A tyrosine on a surface loop, flanked by small and hydrophobic neighbours, is the landmark of this site on TsaE, a tRNA threonylcarbamoyladenosine biosynthesis protein from a gammaproteobacterium. Nearby lie a loop arginine and a helical stretch rich in glutamate. A 94-residue minibinder meets this surface with its first and third helices.

Target: MPWQNKQKDQHIENCPGDGINGSFDISELAQLDALAKQLASTIQHPAWVYLVGDLGTGKTTFAQRFIYHKGYHDRVTSPTYAIMNDYLTDSGTVIHCDLYRLCDPEELYEIGAIELAQEQAAISLIEWPSKGQGVLPKPDYTLTFLFTKRQRQLTIHCS

Starting binder: EPEEGLSEAERELKDEVLDAMIQDLLAIARQAREEGLSVEELVARMEASKARYYEEYGHLFSEEEKEQYRRFMRWLARQYEKRRRRRRAAARAR

Here is the predicted structure of the unmutated complex.
Amino acid sequence: MPWQNKQKDQHIENCPGDGINGSFDISELAQLDALAKQLASTIQHPAWVYLVGDLGTGKTTFAQRFIYHKGYHDRVTSPTYAIMNDYLTDSGTVIHCDLYRLCDPEELYEIGAIELAQEQAAISLIEWPSKGQGVLPKPDYTLTFLFTKRQRQLTIHCS
Amino acid sequence: EPEEGLSEAERELKDEVLDAMIQDLLAIARQAREEGLSVEELVARMEASKARYYEEYGHLFSEEEKEQYRRFMRWLARQYEKRRRRRRAAARAR
């Protein structure tokens, strides 16, 4: 069957609220910032956004710029020492969690991040999401940060 | 000069201490829930835990890091209070 005889308007497999998939160079802060701005415009409440990558690959910096572009312009600090912070932005609540120090995914219930995310219809930015496996909701977006040979790369996958 | 003046051994110790401190807070919150403690009792236990660690290891942490830790303590207390109020409201509705 010739594909041209059946050609219709293209079918694009879309994830709701998503306009970005692919791999991007973020070696310069301006590149990371531009992508964070674009994702802040694209990602709508509520959403689970997994930030995957090793230490120093840009996860926290991305989250800070994302929160800034959602309209929260006060200081945004890393949650590495505090597990989580929440921010009331122009579009609603953004939660930023770093699960690096979790030993048991069930500890998320004591922290209360999932309950807050549901109550506030939050966008939740989750660093080290594997630590919450079995308890965290499925992601709407998975952002994978890689640093190799002095280059930083961000791969975006809409689930 | 907590972070810039730390040796490799001190940075490793700092990381281990922070792990222990975080796990202690989470265990305290779990125990408070299981025992039905008041918010005030929860806060007192968390503050005692922080004081014990900081007496010996506080010099390893910057003021910003100590502030982040205190924010987490307040966060845990707020979640505990919220859940406690909801449980009490549900019990009265019966």

All structures and binding outcomes here are predictions, with no experiment behind them. Each candidate makes replacements in the template, the best binder so far, and is compared with it.

The first candidate is E65D/R83Y. Binder Glu65 hydrogen-bonds to the landmark, target Tyr81, while binder Arg83 bonds to the backbone of target Tyr109 and Glu110 and pairs with Glu115. Predicted affinity is much lower. Asp65 still rests on the tyrosine but loses its hydrogen bond, and Tyr83 finds no lasting partner. Shortening one side chain and removing a positive charge beside an acidic patch could both contribute.

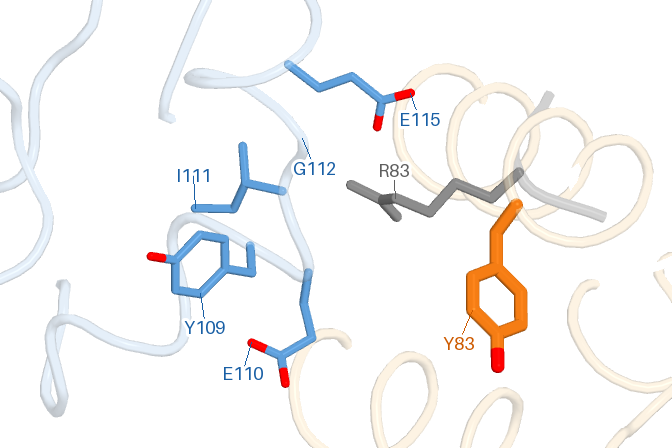
R83Y near target Tyr109, Glu110 and Glu115, with the old side chain gray, the new one orange and target residues blue. These views use one predicted model apiece and draw its polar contacts as dashes; the text follows the consensus of the predictions, so the two can differ.

In I22T/R71M/R86L, the outgoing Ile22 lies against target Ile83, Arg71 hydrogen-bonds to target Thr77, and Arg86 pairs with target Glu115 and Glu119. Predicted binding is essentially unchanged, so the template stays. Thr22 only grazes the target, and the other two new residues make no sustained contact, suggesting that these arginines are dispensable.

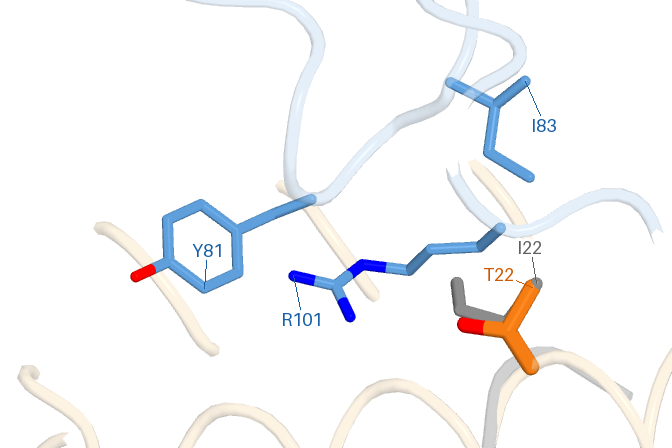
I22T beside target Tyr81, Ile83 and Arg101.

Q68V/R71Y/R83A replaces Gln68, which leans on target Tyr81, along with Arg71 and Arg83 and their polar links. This candidate is expected to be a weaker binder. Val68 touches target Tyr81 and Ala82, and Tyr71 bonds to target Asp86, but Ala83 reaches nothing. Both candidates lacking Arg83 have lost ground, which hints that it matters, though neither changes it alone.

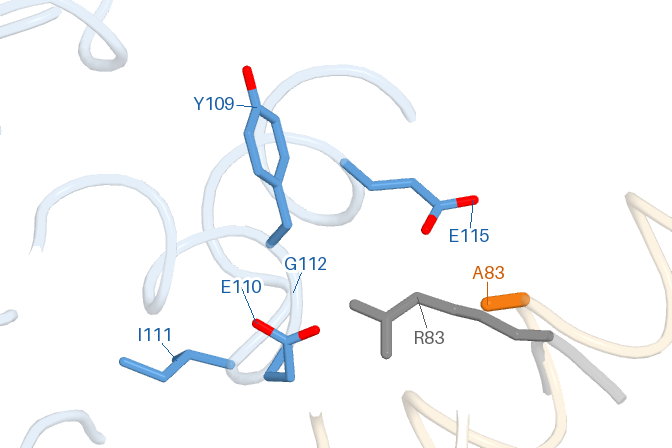
R83A near target Tyr109, Glu110 and Glu115.

I22T/L76T changes the residue against target Ile83 together with Leu76, which just brushes target Glu110 and Ile111. Predicted binding is sharply reduced. Thr22 keeps its contact, but binder Gln23 loses a hydrogen bond to target Glu107, and binder Leu26 leaves target Ile111. Since I22T was tolerated in other company, suspicion falls on L76T or the pairing. Two threonines may support the helices less well than the hydrophobic residues they replace.

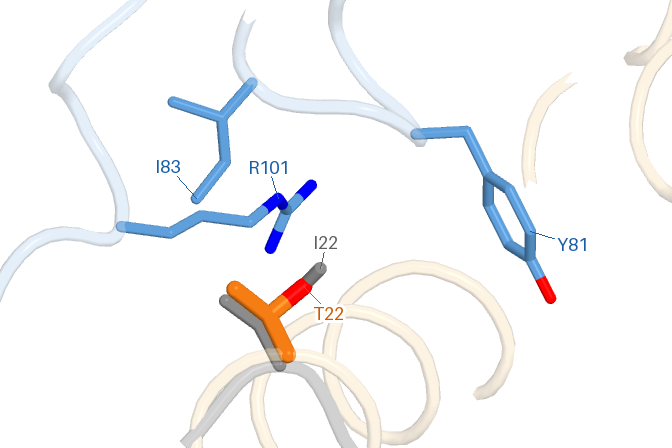
I22T with target Tyr81, Ile83 and Arg101.

A29G/F72Y alters Ala29, at the fringe of target Glu110, and Phe72, which sits on target Ala82, Ile83 and Ile111. Predicted affinity is far lower, and the binder can no longer be placed reliably. With no contacts to inspect, the cause is uncertain: a hydroxyl may be unwelcome on that hydrophobic patch, and glycine may loosen the helix.

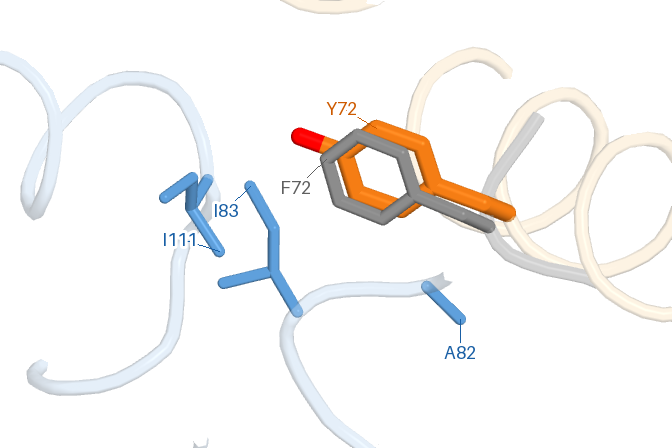
F72Y and target Ala82, Ile83 and Ile111.

L26F enlarges a residue that touches target Glu107 and Ile111. Predicted affinity stays about level, and the template is retained. The ring also reaches target Leu102 and Glu110, but binder Arg83 loses its salt bridge to target Glu115, perhaps cancelling the gain.

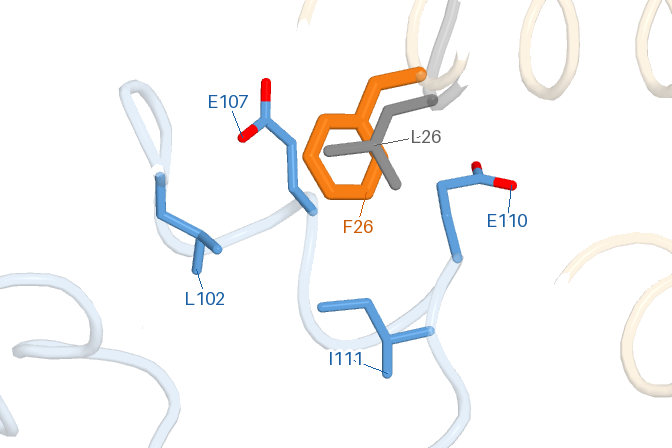
L26F among target Leu102, Glu107, Glu110 and Ile111.

L26F/W75L/R86H repeats that replacement and adds two. Trp75 covers target Met84 and Leu116 and bonds to the backbone of Ile111, while Arg86 holds its two salt bridges. Predicted binding is improved, and this becomes the template. Phe26 spreads as before, Leu75 touches target Met84 and Ile111, and His86 makes no regular contact. Binder Leu76 and Gln79 now meet target Glu110, with Gln79 also bonding to the backbone of Tyr109, although a few contacts lapse elsewhere. Removing the bulky tryptophan may let the third helix settle differently, but the gain belongs to the combination.

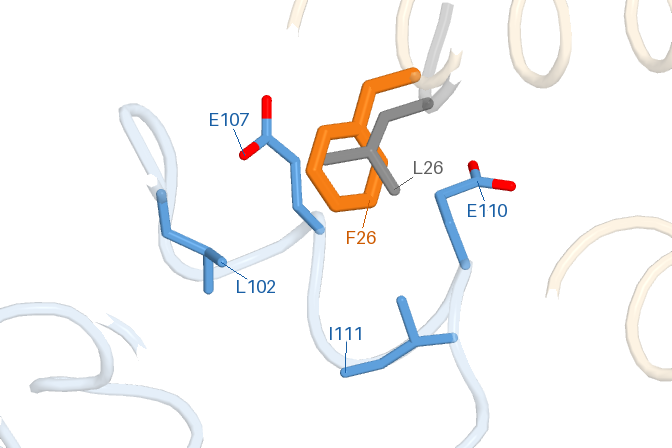
L26F with target Leu102, Glu107, Glu110 and Ile111.

Next comes D19S/R71H. Asp19 forms a salt bridge with target Arg101, and Arg71 in this template hydrogen-bonds to target Asn85. The candidate is expected to be a stronger binder and takes over as the template. Ser19 holds Arg101 through a hydrogen bond, while His71 rests on target Ala82 and bonds to the backbone of Met84. Binder Gln23 also regains target Glu107. A compact ring may suit the edge of the target strand better than a flexible arginine, though the two replacements cannot be separated.

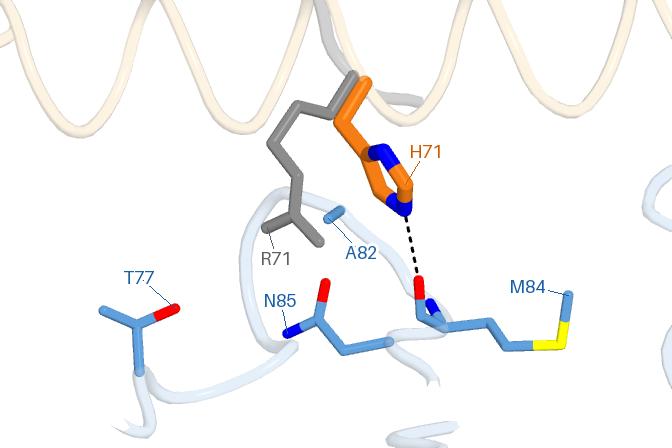
R71H near target Thr77, Ala82, Met84 and Asn85.

F26Y/E64K adds a hydroxyl to the ring that touches target Leu102 and reverses the charge of Glu64, the partner of target Arg75. Predicted affinity drops steeply. Tyr26 loses Leu102, Lys64 sits near a like charge, and binder His71 gives up its new contacts. Repulsion and a poorer hydrophobic fit are both plausible causes.

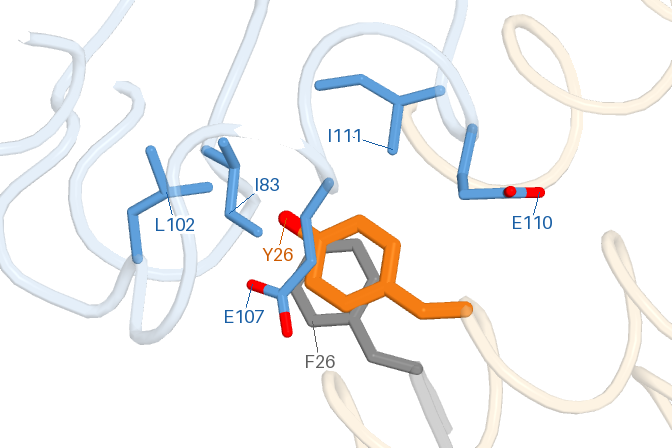
F26Y among target Ile83, Leu102, Glu107, Glu110 and Ile111.

In L18Q/S19P/E64K, Leu18 starts out against target Tyr81 and Arg101, Ser19 bonded to Arg101, and Glu64 paired with target Arg75. The result is expected to be a much weaker binder. Gln18 keeps only Tyr81, Pro19 touches Arg101 without bonding, and Lys64 lies against target Thr77. Binder Asp15 also loses its backbone hydrogen bond to Arg101. Proline probably distorts the first helix, on top of the missing salt bridge.

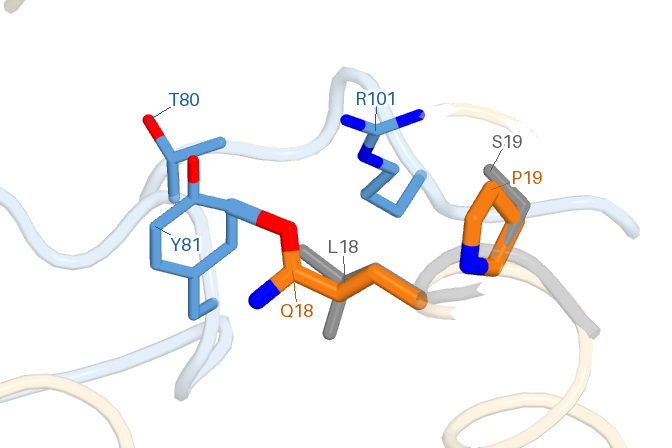
L18Q and S19P beside target Thr80, Tyr81 and Arg101.

L18I/E64R/Q79I revisits Leu18 and Glu64, with those same partners, and replaces Gln79, which now bonds to target Glu115 and the Tyr109 backbone and lies along Glu110 to Gly112. Predicted binding is greatly reduced. Ile18 preserves leucine's contacts, but Arg64 presses against target Arg75, and Ile79 trades its hydrogen bonds for contact with target Gly112 and Leu116. Every candidate with a positive charge at 64 has fared badly, implicating the charge reversal without isolating it.

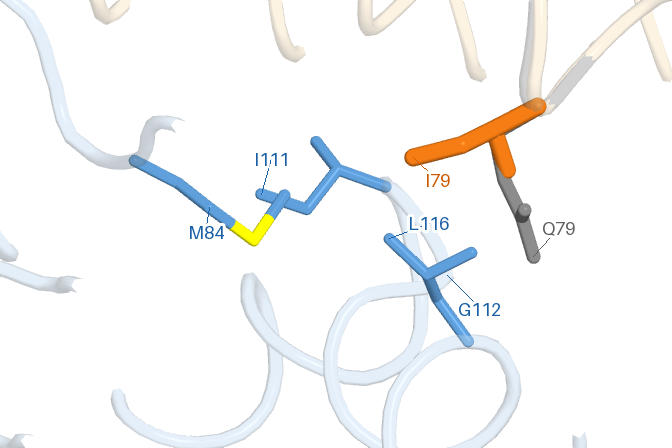
Q79I near target Met84, Ile111, Gly112 and Leu116, with the old binder overlaid on the new pose.

L18G removes the side chain that lies on target Tyr81 and Arg101. Predicted affinity is higher, making this the new template. Gly18 hardly meets either residue, but binder Ile22 now reaches Tyr81, and binder Gln68 bonds to the backbone of target Ser78 and Tyr81, while binder Glu65 loses its hydrogen bond. The freed space seems to let the tyrosine loop nestle between the helices, an advantage that glutamine or isoleucine at 18 would be too large to offer.

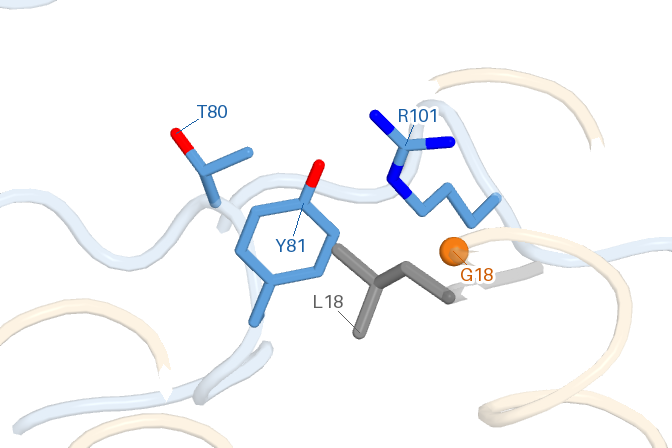
L18G beside target Thr80, Tyr81 and Arg101.

Y69F strips the hydroxyl from a residue that only skims target Tyr81. Predicted binding is effectively unchanged, and the replacement is not kept. Phe69 makes fuller contact with the tyrosine, and binder Gln68 gains a bond to the backbone of target Thr80, but these additions apparently count for little.

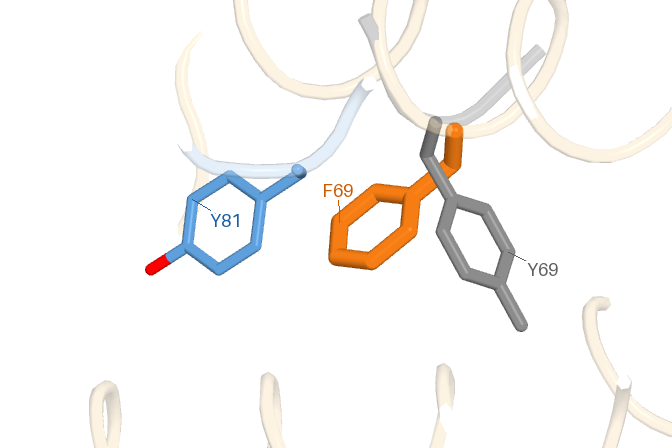
Y69F next to target Tyr81.

K82R exchanges a lysine that pairs with target Glu115 and Glu119. The candidate is expected to bind about as well as the template, which stays. Arg82 pairs with Glu119 alone, so either positive side chain seems adequate here.

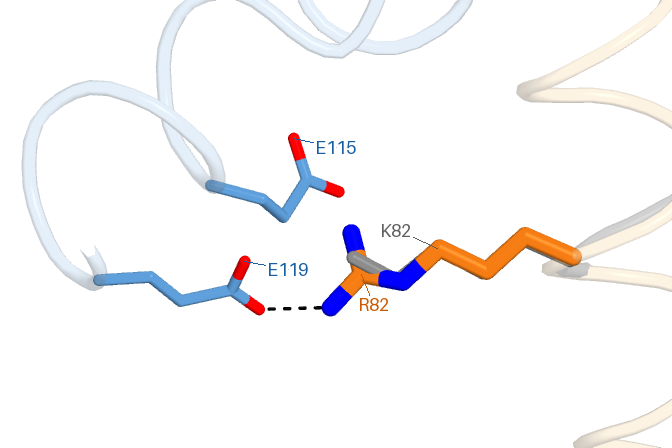
K82R with target Glu115 and Glu119.

S19D/Y69F/Q79I changes the serine bonded to target Arg101, the tyrosine skimming target Tyr81, and the glutamine linking target Tyr109 and Glu115. Predicted affinity is lower. Asp19 restores the salt bridge and Phe69 meets Tyr81, but Ile79 again cannot hydrogen-bond, and binder Gln23 loses its bonds to target Arg101 and Glu107. Y69F alone was neutral, so Q79I, S19D or both are the likelier causes.

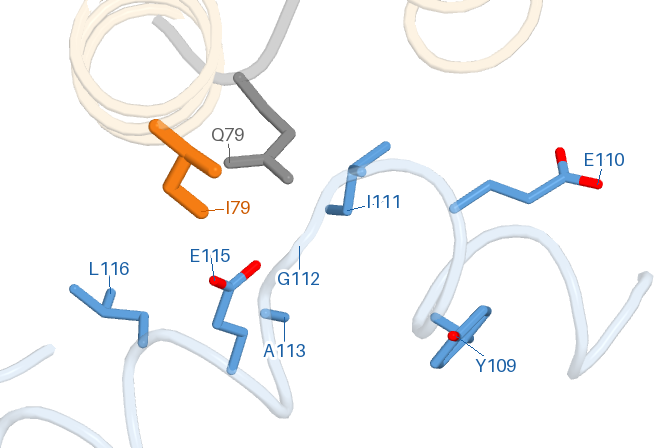
Q79I along target Tyr109 to Ala113, Glu115 and Leu116.

A29Q lengthens a residue that scarcely reaches target Glu110. There is no real change in predicted affinity, and the template stands. Gln29 remains just as peripheral, and small gains and losses along the third helix appear to balance.

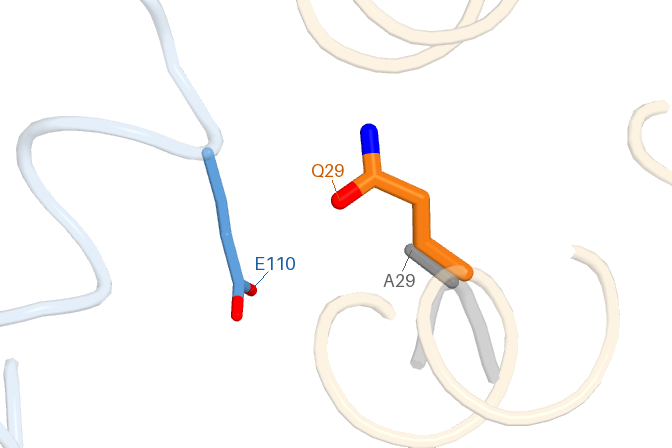
A29Q near target Glu110.

The best design overall carries L18G/D19S/L26F/R71H/W75L/R86H. It is expected to be a much stronger binder than the starting design, and its interface is modelled with confidence.

Final binder: EPEEGLSEAERELKDEVGSAMIQDLFAIARQAREEGLSVEELVARMEASKARYYEEYGHLFSEEEKEQYRHFMRLLARQYEKRRRHRRAAARAR

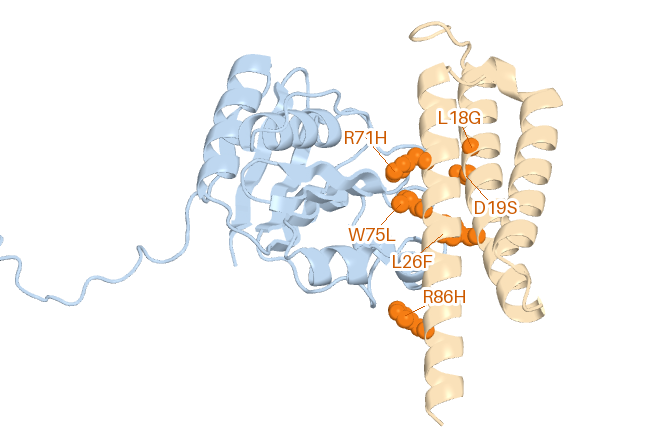
The final complex, with the target pale blue, the binder pale orange and side chains that differ from the start as orange spheres.

Around target Tyr81, the predictions favor leaving room: glycine at binder position 18, Ile22 alongside the ring, and Gln68 bonding to the loop backbone. The hydrophobic patch of target Ala82, Ile83, Leu102 and Ile111 is covered by binder Phe26 and Phe72, with His71 and Leu75 at neighbouring Met84. Target Arg101 is held by binder Asp15, Ser19 and Gln23. The favored designs also keep an acid at 64 facing target Arg75, a hydrogen-bonding glutamine at 79, and positive residues at 82 and 83 facing the target's glutamates, whereas Arg86 appears expendable.

The predictions argue against a positive charge at 64, proline at 19, tyrosine at 26 or 72, threonine at 76, isoleucine at 79 and loss of Arg83. Each of those warnings comes from combined replacements, so they are less certain than the predicted benefit of making space at position 18.